# Minibinder design against an Emticicia response regulator

The target was a response regulator from Emticicia, or possibly one domain of it.

Target sequence: MMNNLEKNEQKRCVLLVDDDKIINFMHQKLIKNCELPYPVEVVMSGQEALDYLTGKGAFEGIENRMLPGLVLLDINMPVMDGWAFLENYCTIDEKLRKGVFIVMLTSSIDPADKRRAEQNKDVRLYVNKPLTKGNLLKIIESYSQYLSNQISV

Starting binder sequence: QDFSSEDAEEQIELMVKFLIYLFELRGGDDFDEGDSDEVFEIFEEFLEVFGIDPDDIDAKFAKKVEKYFKKHDIPEPVQRLLRRLLRRVRQ

Backbone model:
């Protein structure tokens, strides 16, 4: 008998949202090398990320689509950037947003971008690219704490 | 039209971007001999993921790489690392 209390009730993936194939490759490799227990899914745009979250577009009718938990969201993407994604994200069904932990990834050193991220209620962390092992482990620790708090309160 | 030349230039661009990213992760430090097996393993995985057949990395490809370096402003440490990795693939 599988004990749902010893595992997250539904296994969730890490969703990488970045239009840069090299960045996605490196982050997948880093996650694999840290031996984290999360499957990794990749989308190449903000719109694809919304479609993945909602099960729409290219993801419609996919059986066993794993819901995202940790989302590593790039800011600078063509057409729908990370900010535009967040504007749309706040309007999707609350049930689909439950358990989602968004980390914005940036190449920007602009303090205004950091303040903007800190003011967005959906953004949990704002972290510079490229991810290091140290930064990834800190993100995972924060995500684990988030999951624990969802149960207790 | 030379489709082979266009394909090779795209592959070289991907390799260069990948290596620039690796140097950024290390804070711009050069790779020494102690790193060489680990870096080569990652490079082999990169080739597989990006659909670059190691058998296509021959002397003609190496000459195209040197032409690419002359045409573009690629950091010297990146050039040295790529030459080293390609030489090892060809062995």
């Amino acid at each position: 008998m599988m004990n749902n209390l010893e595992k997250n009730e539904q296994k969730r993936c890490v969703l990488l949202v970045d239009d840069d194939k090299i960045i996605n490759f490196m982050h997948q490799k880093l996650i694999k090398n840290c031996e984290l227990p999360y499957p990794v899914e990749v989308v190449m745009s903000g719109q694809e990320a919304l479609d993945y979250l909602t099960g729409k577009g290219a993801f419609e009718g996919i059986e066993n689509r794993m819901l995202p938990g940790l989302v590593l969201l790039d800011i600078n993407m063509p057409v729908m950037d990370g900010w535009a994604f967040l504007e749309n994200y706040c309007t999707i069904d609350e049930k689909l947003r439950k358990g989602v932990f968004i980390v914005m990834l940036t190449s920007s050193i602009d303090p205004a971008d950091k303040r903007r991220a800190e003011q967005n209620k959906d953004v949990r962390l704002y972290v510079n690219k490229p991810l290091t092992k140290g930064n990834l482990l800190k993100i995972i620790e924060s995500y684990s704490q988030y999951l624990s708090n969802q149960i207790s309160v | 039209q030379d489709f082979s030349s266009e394909d090779a230039e795209e592959q070289i661009e991907l390799m260069v971007k990948f290596l620039i990213y690796l140097f950024e992760l290390r804070g711009g430090d050069d790779f020494d001999e102690g790193d060489s097996d680990e870096v080569f393993e990652i490079f082999e995985e990169f080739l597989e993921v990006f659909g670059i057949d190691p058998d296509d990395i021959d002397a003609k490809f190496a000459k195209k790489v040197e032409k690419y370096f002359k045409k573009h402003d690629i950091p010297e440490p990146v050039q040295r690392l790529l030459r080293r990795l390609l030489r090892r693939v060809r062995q």

All structures were computer models, and every effect on binding was predicted from them rather than measured.

Round 1. For this binder, Y21D was predicted to hinder binding severely. Tyr21, on the binder's first helix, had rested against the target's Ile23, Met26 and Pro130 and hydrogen-bonded to its His27. With aspartate there, the binder could not be placed reliably on the target. A short, charged side chain probably covered this largely nonpolar patch poorly and was costly to bury. The starting design remained the template for the next change.

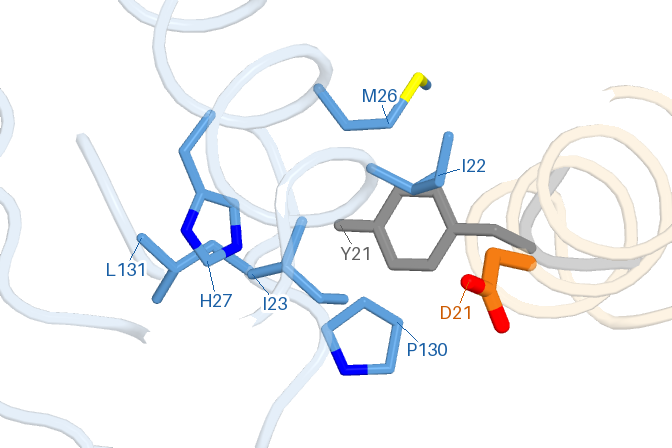
Y21D overlaid on the template's pose near target Ile23, Met26, His27 and Pro130, with the old side chain in gray, the new one in orange and target residues in blue. Each close-up shows one of several predicted models, with close polar atoms joined by dashes; only those that persist from model to model count as bonds in the text.

Round 2. Y21V and E45V together gave what was likely a far poorer binder than the template. Glu45, on the binder's second helix, had lain against target Phe25 and formed a salt bridge with target Lys29. The variant had no dependable binding arrangement and was dropped. Valine has neither the reach of tyrosine nor the charge of glutamate, so either change could have contributed.

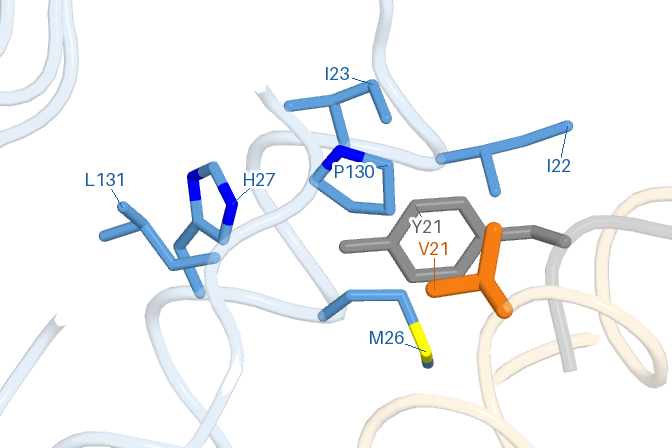
Y21V beside target Ile22, Ile23, Met26, His27, Pro130 and Leu131.

Round 3. The sequence containing E45L alone was predicted to bind the target much more loosely. Leucine could in principle have kept the contact with target Phe25, but it could not pair with the charge of target Lys29, and no convincing complex emerged. This suggested that the acidic group mattered more here than extra nonpolar surface. The template kept Glu45.

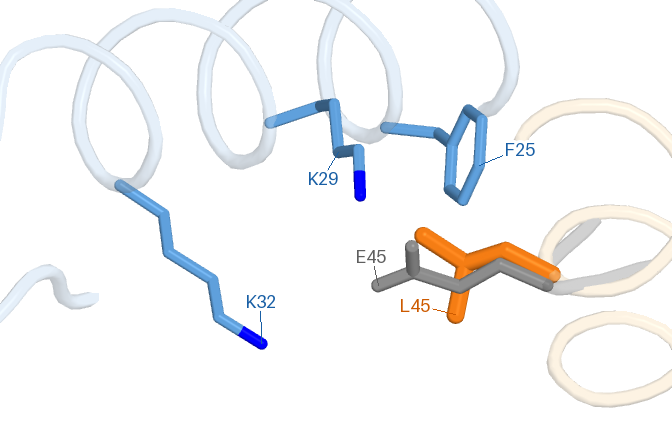
E45L overlaid on the template's pose, with target Phe25, Lys29 and Lys32.

Round 4. Per the model, L14N with E45R probably lowered affinity a great deal. Leu14, on the binder's first helix, had only grazed target Ile22, whereas Glu45 had supplied the salt bridge to target Lys29. Arginine would have set one positive charge against another, a plausible cause of the loss. However, the variant's placement was uncertain and the two effects could not be separated. Neither change was kept.

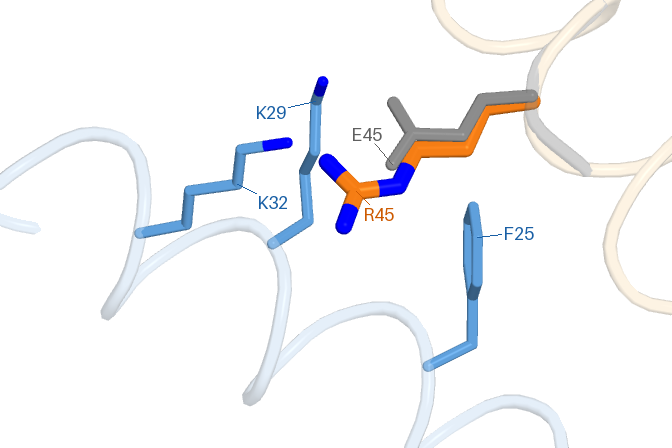
E45R superimposed on the template's pose near target Phe25, Lys29 and Lys32.

Round 5. Swapped into the template, the F50Y change sharply impaired predicted binding. Phe50, on the binder's second helix, had nestled among target Lys21, Ile22 and Phe25. Tyrosine added only a hydroxyl, yet the binder no longer settled into a clear position. The site may have lacked room for that group, or a hydrogen-bond partner to offset burying it. Phe50 stayed.

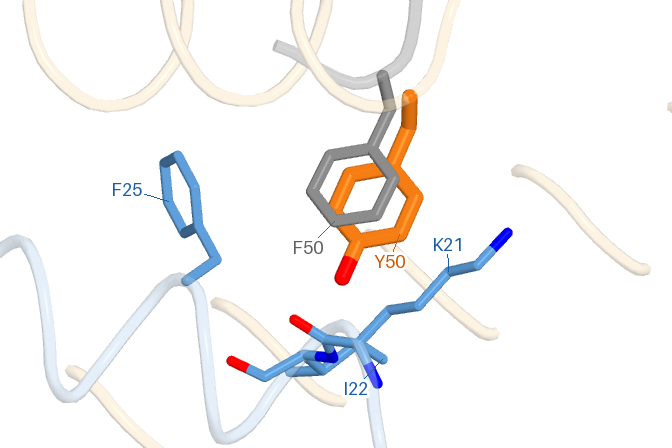
F50Y beside target Lys21, Ile22 and Phe25.

Round 6. Introducing Y21M and F50L into the binder greatly decreased its computed affinity. The pair removed two aromatic rings, one from target Ile23, Met26 and Pro130 and the other from target Lys21, Ile22 and Phe25, and left no trustworthy model of the complex. Both replacements were hydrophobic, so shape or hydrogen bonding presumably also mattered at one site or both. The template was unchanged.

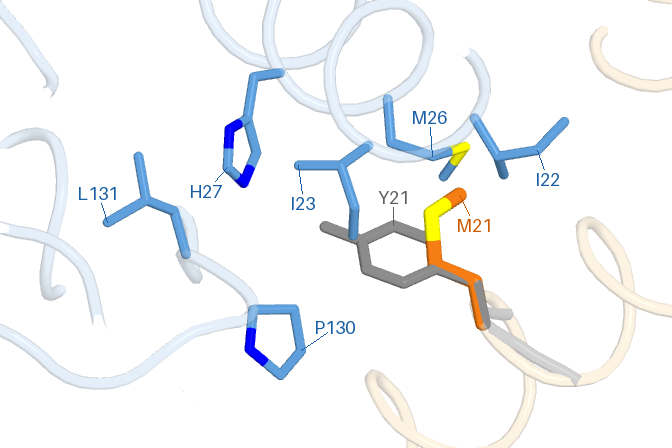
Y21M overlaid on the template's pose near target Ile23, Met26, His27 and Pro130.

Round 7. For this binder, L25S was predicted to help binding. Leu25, on the binder's first helix, had touched target Met26 and Pro130, and serine kept only the Pro130 contact. Nearby, however, binder Tyr21 gained packing against target His27 and a hydrogen bond to the backbone of target Leu131, while binder Glu24 reached Pro130. The smaller side chain may have let this part of the helix sit closer to the target's loop. L25S entered the template.

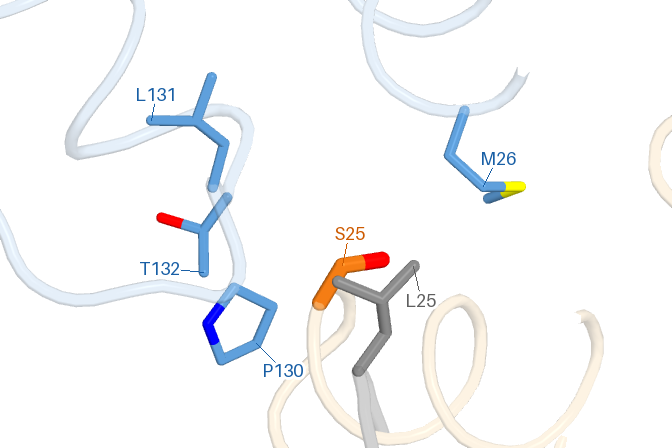
L25S with target Met26, Pro130, Leu131 and Thr132.

Round 8. E24I and E45D together made what was likely a better binder than the template. Binder Ile24 lay against target Pro130 as the glutamate had, and binder Asp45 preserved both the contact with target Phe25 and the salt bridge to target Lys29. Binder Tyr21 gave up its links to target His27 and Leu131 and hydrogen-bonded to target Asp20 instead, and both it and binder Phe18 gained contact with target Ile22. Isoleucine plausibly suited the nonpolar proline ring, while aspartate retained the negative charge, but neither was tested alone. Both were carried forward.

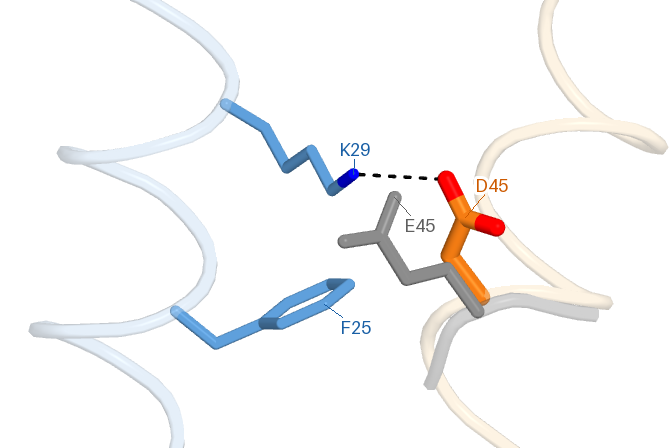
E45D beside target Phe25 and Lys29.

Round 9. The sequence containing F18L was expected to bind about as tightly as the template. Leucine at this first-helix position met the same target residues as phenylalanine, namely Ile22, Phe25 and Met26, and binder Phe46 picked up a contact with Ile22. Nonpolar bulk therefore seemed sufficient at position 18, with or without a ring. With no clear gain, the template kept Phe18.

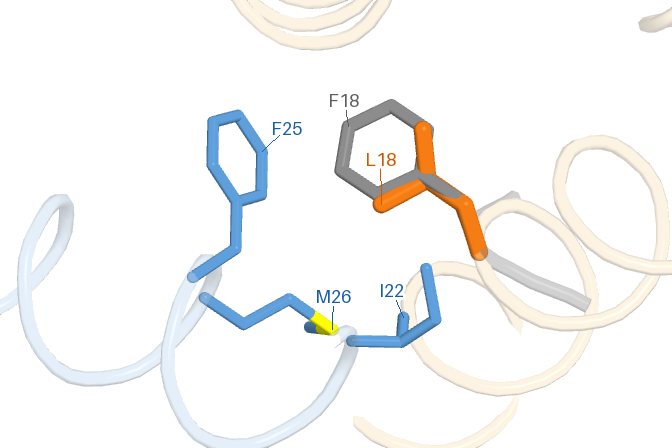
F18L with target Ile22, Phe25 and Met26.

Round 10. Per the model, Y21L with R26F probably boosted affinity. Binder Leu21 lost the tyrosine's hydrogen bond and packing with target Asp20 but still covered target Ile22, Ile23, Met26 and Pro130. Further along the first helix, Arg26 had made no lasting contact, whereas Phe26 lay against target Met26, Lys29, Leu30, Asn33 and Lys133. Binder Ser25 also gained contact with Met26, a hydrogen bond to the backbone of target Leu131 and a backbone-to-backbone hydrogen bond with Lys133. The new ring appeared to extend the interface while removing a positive charge near target lysines, although the gain could be assigned only to the pair. Both changes joined the template.

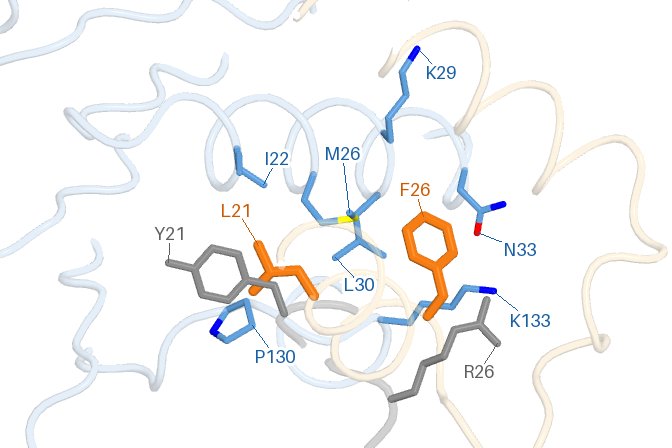
Y21L and R26F among target Ile22, Met26, Lys29, Leu30, Asn33, Pro130 and Lys133.

Round 11. Swapped into the template, F46V severely impaired modelled binding. Phe46, on the binder's second helix, had leaned on target Phe25, and with valine no reliable complex was found. The short, branched side chain probably could not reach that ring, and it may also have supported the binder's own helix less well. Phe46 was retained.

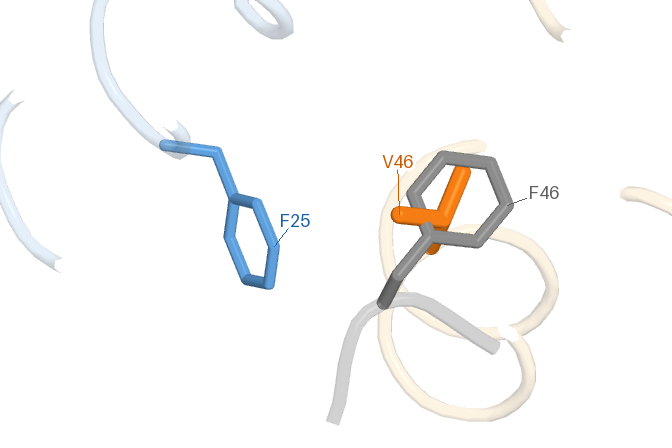
F46V beside target Phe25.

Round 12. Introducing D2K and E38L left the binder's predicted affinity about the same. Position 2, in a binder loop, had no consistent contact with the target in either form. On the second helix, Glu38 had hydrogen-bonded to target Asn33, which leucine merely brushed. The backbone of binder Val49 gained a hydrogen bond to target Lys21, while binder Phe26 lost touch with target Lys133. The bond to Asn33 thus seemed dispensable, or its loss was offset. Neither change was adopted.

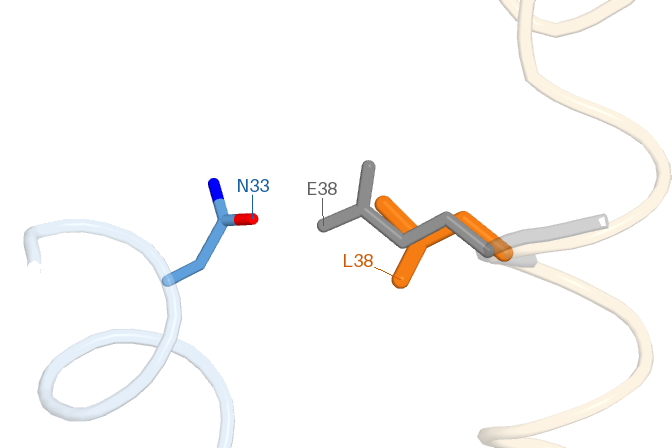
E38L beside target Asn33.

Round 13. For this binder, E38L with F50L was predicted to hinder binding. Binder Leu38 again only skimmed target Asn33. Leu50 kept none of the phenylalanine's steady contacts with target Lys21, Ile22 and Phe25, and binder Leu21 also lost contact with Ile22. Because E38L had been tolerated alongside D2K, the shorter reach of Leu50 was the likelier cause, though F50L was never tried alone. The template stood.

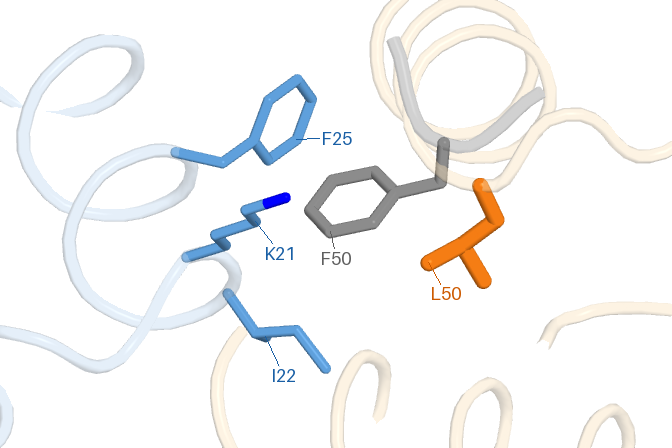
F50L with target Lys21, Ile22 and Phe25.

Round 14. L22D and F50W together produced what was likely a much poorer binder than the template. Leu22, on the binder's first helix, had touched target Met26, and Phe50 had occupied its site by target Lys21, Ile22 and Phe25. The variant's position was too uncertain to reveal new contacts. Aspartate may have put a charge against nonpolar surface, tryptophan may have been too large, or both. The pair was discarded.

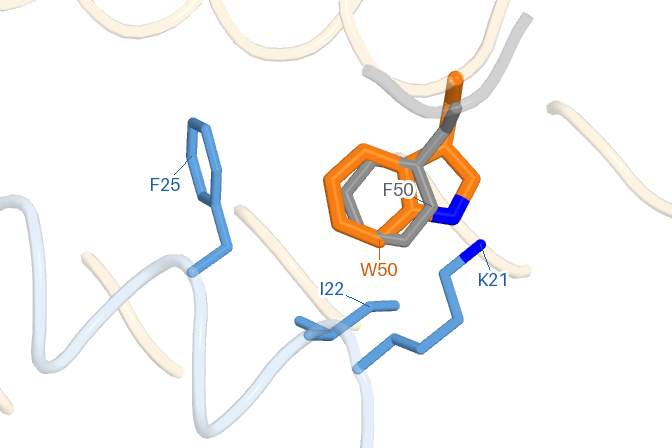
F50W near target Lys21, Ile22 and Phe25.

Round 15. The sequence containing S25P and F46K was computed to bind far more loosely. Binder Ser25 had contacted target Met26 and Leu30 and hydrogen-bonded to the target's backbone at Leu131 and Lys133, while binder Phe46 had met target Phe25. No credible bound arrangement remained. Proline lacks both a hydroxyl and a backbone amide hydrogen and could have distorted the helix, while lysine brought charge to a nonpolar contact. Either could have explained the result, and neither was kept.

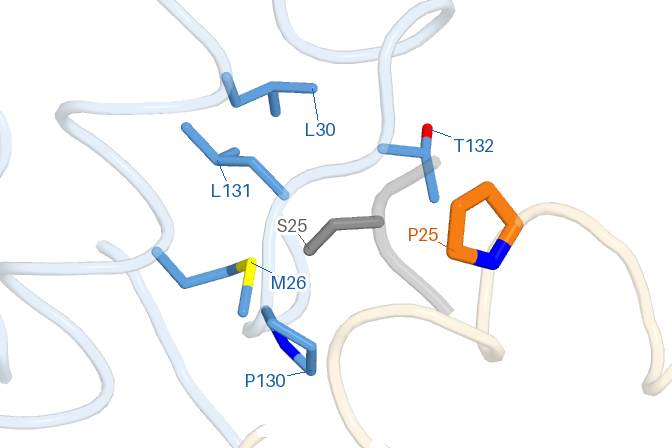
S25P overlaid on the template's pose near target Met26, Leu30, Pro130, Leu131 and Thr132.

The best design overall was the template formed in round 10, carrying Y21L, E24I, L25S, R26F and E45D. It was predicted to bind far better than the starting design, and its interface was modelled with confidence.

Final binder sequence: QDFSSEDAEEQIELMVKFLILLFISFGGDDFDEGDSDEVFEIFEDFLEVFGIDPDDIDAKFAKKVEKYFKKHDIPEPVQRLLRRLLRRVRQ

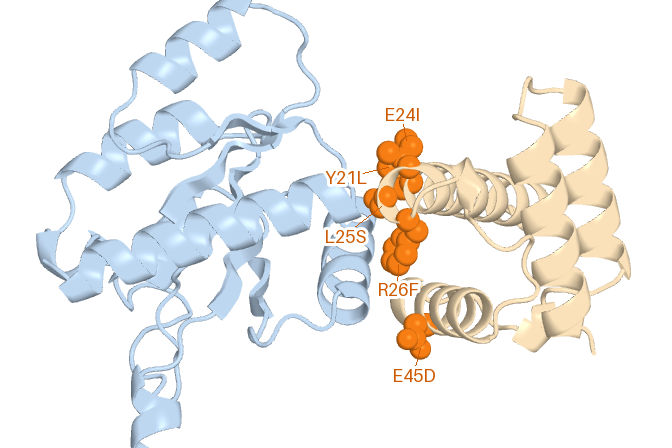
The whole final complex, with the target in pale blue, the binder in pale orange and the side chains that differ from the start as orange spheres.

The predictions favored a binder that covered the target's hydrophobic Ile22, Phe25 and Met26 with two helices. On the binder's first helix, this meant nonpolar side chains at position 18, where phenylalanine and leucine served about equally, and at positions 21 and 22. Leu21 paired with Phe26 was favored, with the ring extending coverage toward target Leu30 and Asn33. Beside the target loop containing Pro130, serine was preferred over leucine at binder position 25, and Ile24 was favored together with Asp45. On the second helix, the predictions favored phenylalanine at positions 46 and 50 against target Phe25, and an acidic residue at position 45 to pair with target Lys29.

The single changes to avoid were aspartate at binder position 21, leucine in place of the acid at 45, valine at 46 and tyrosine at 50. Every other variant that removed that acid or replaced either phenylalanine was also predicted to bind more weakly. Aspartate at 22 and proline at 25 looked risky as well, though each was seen only alongside another change.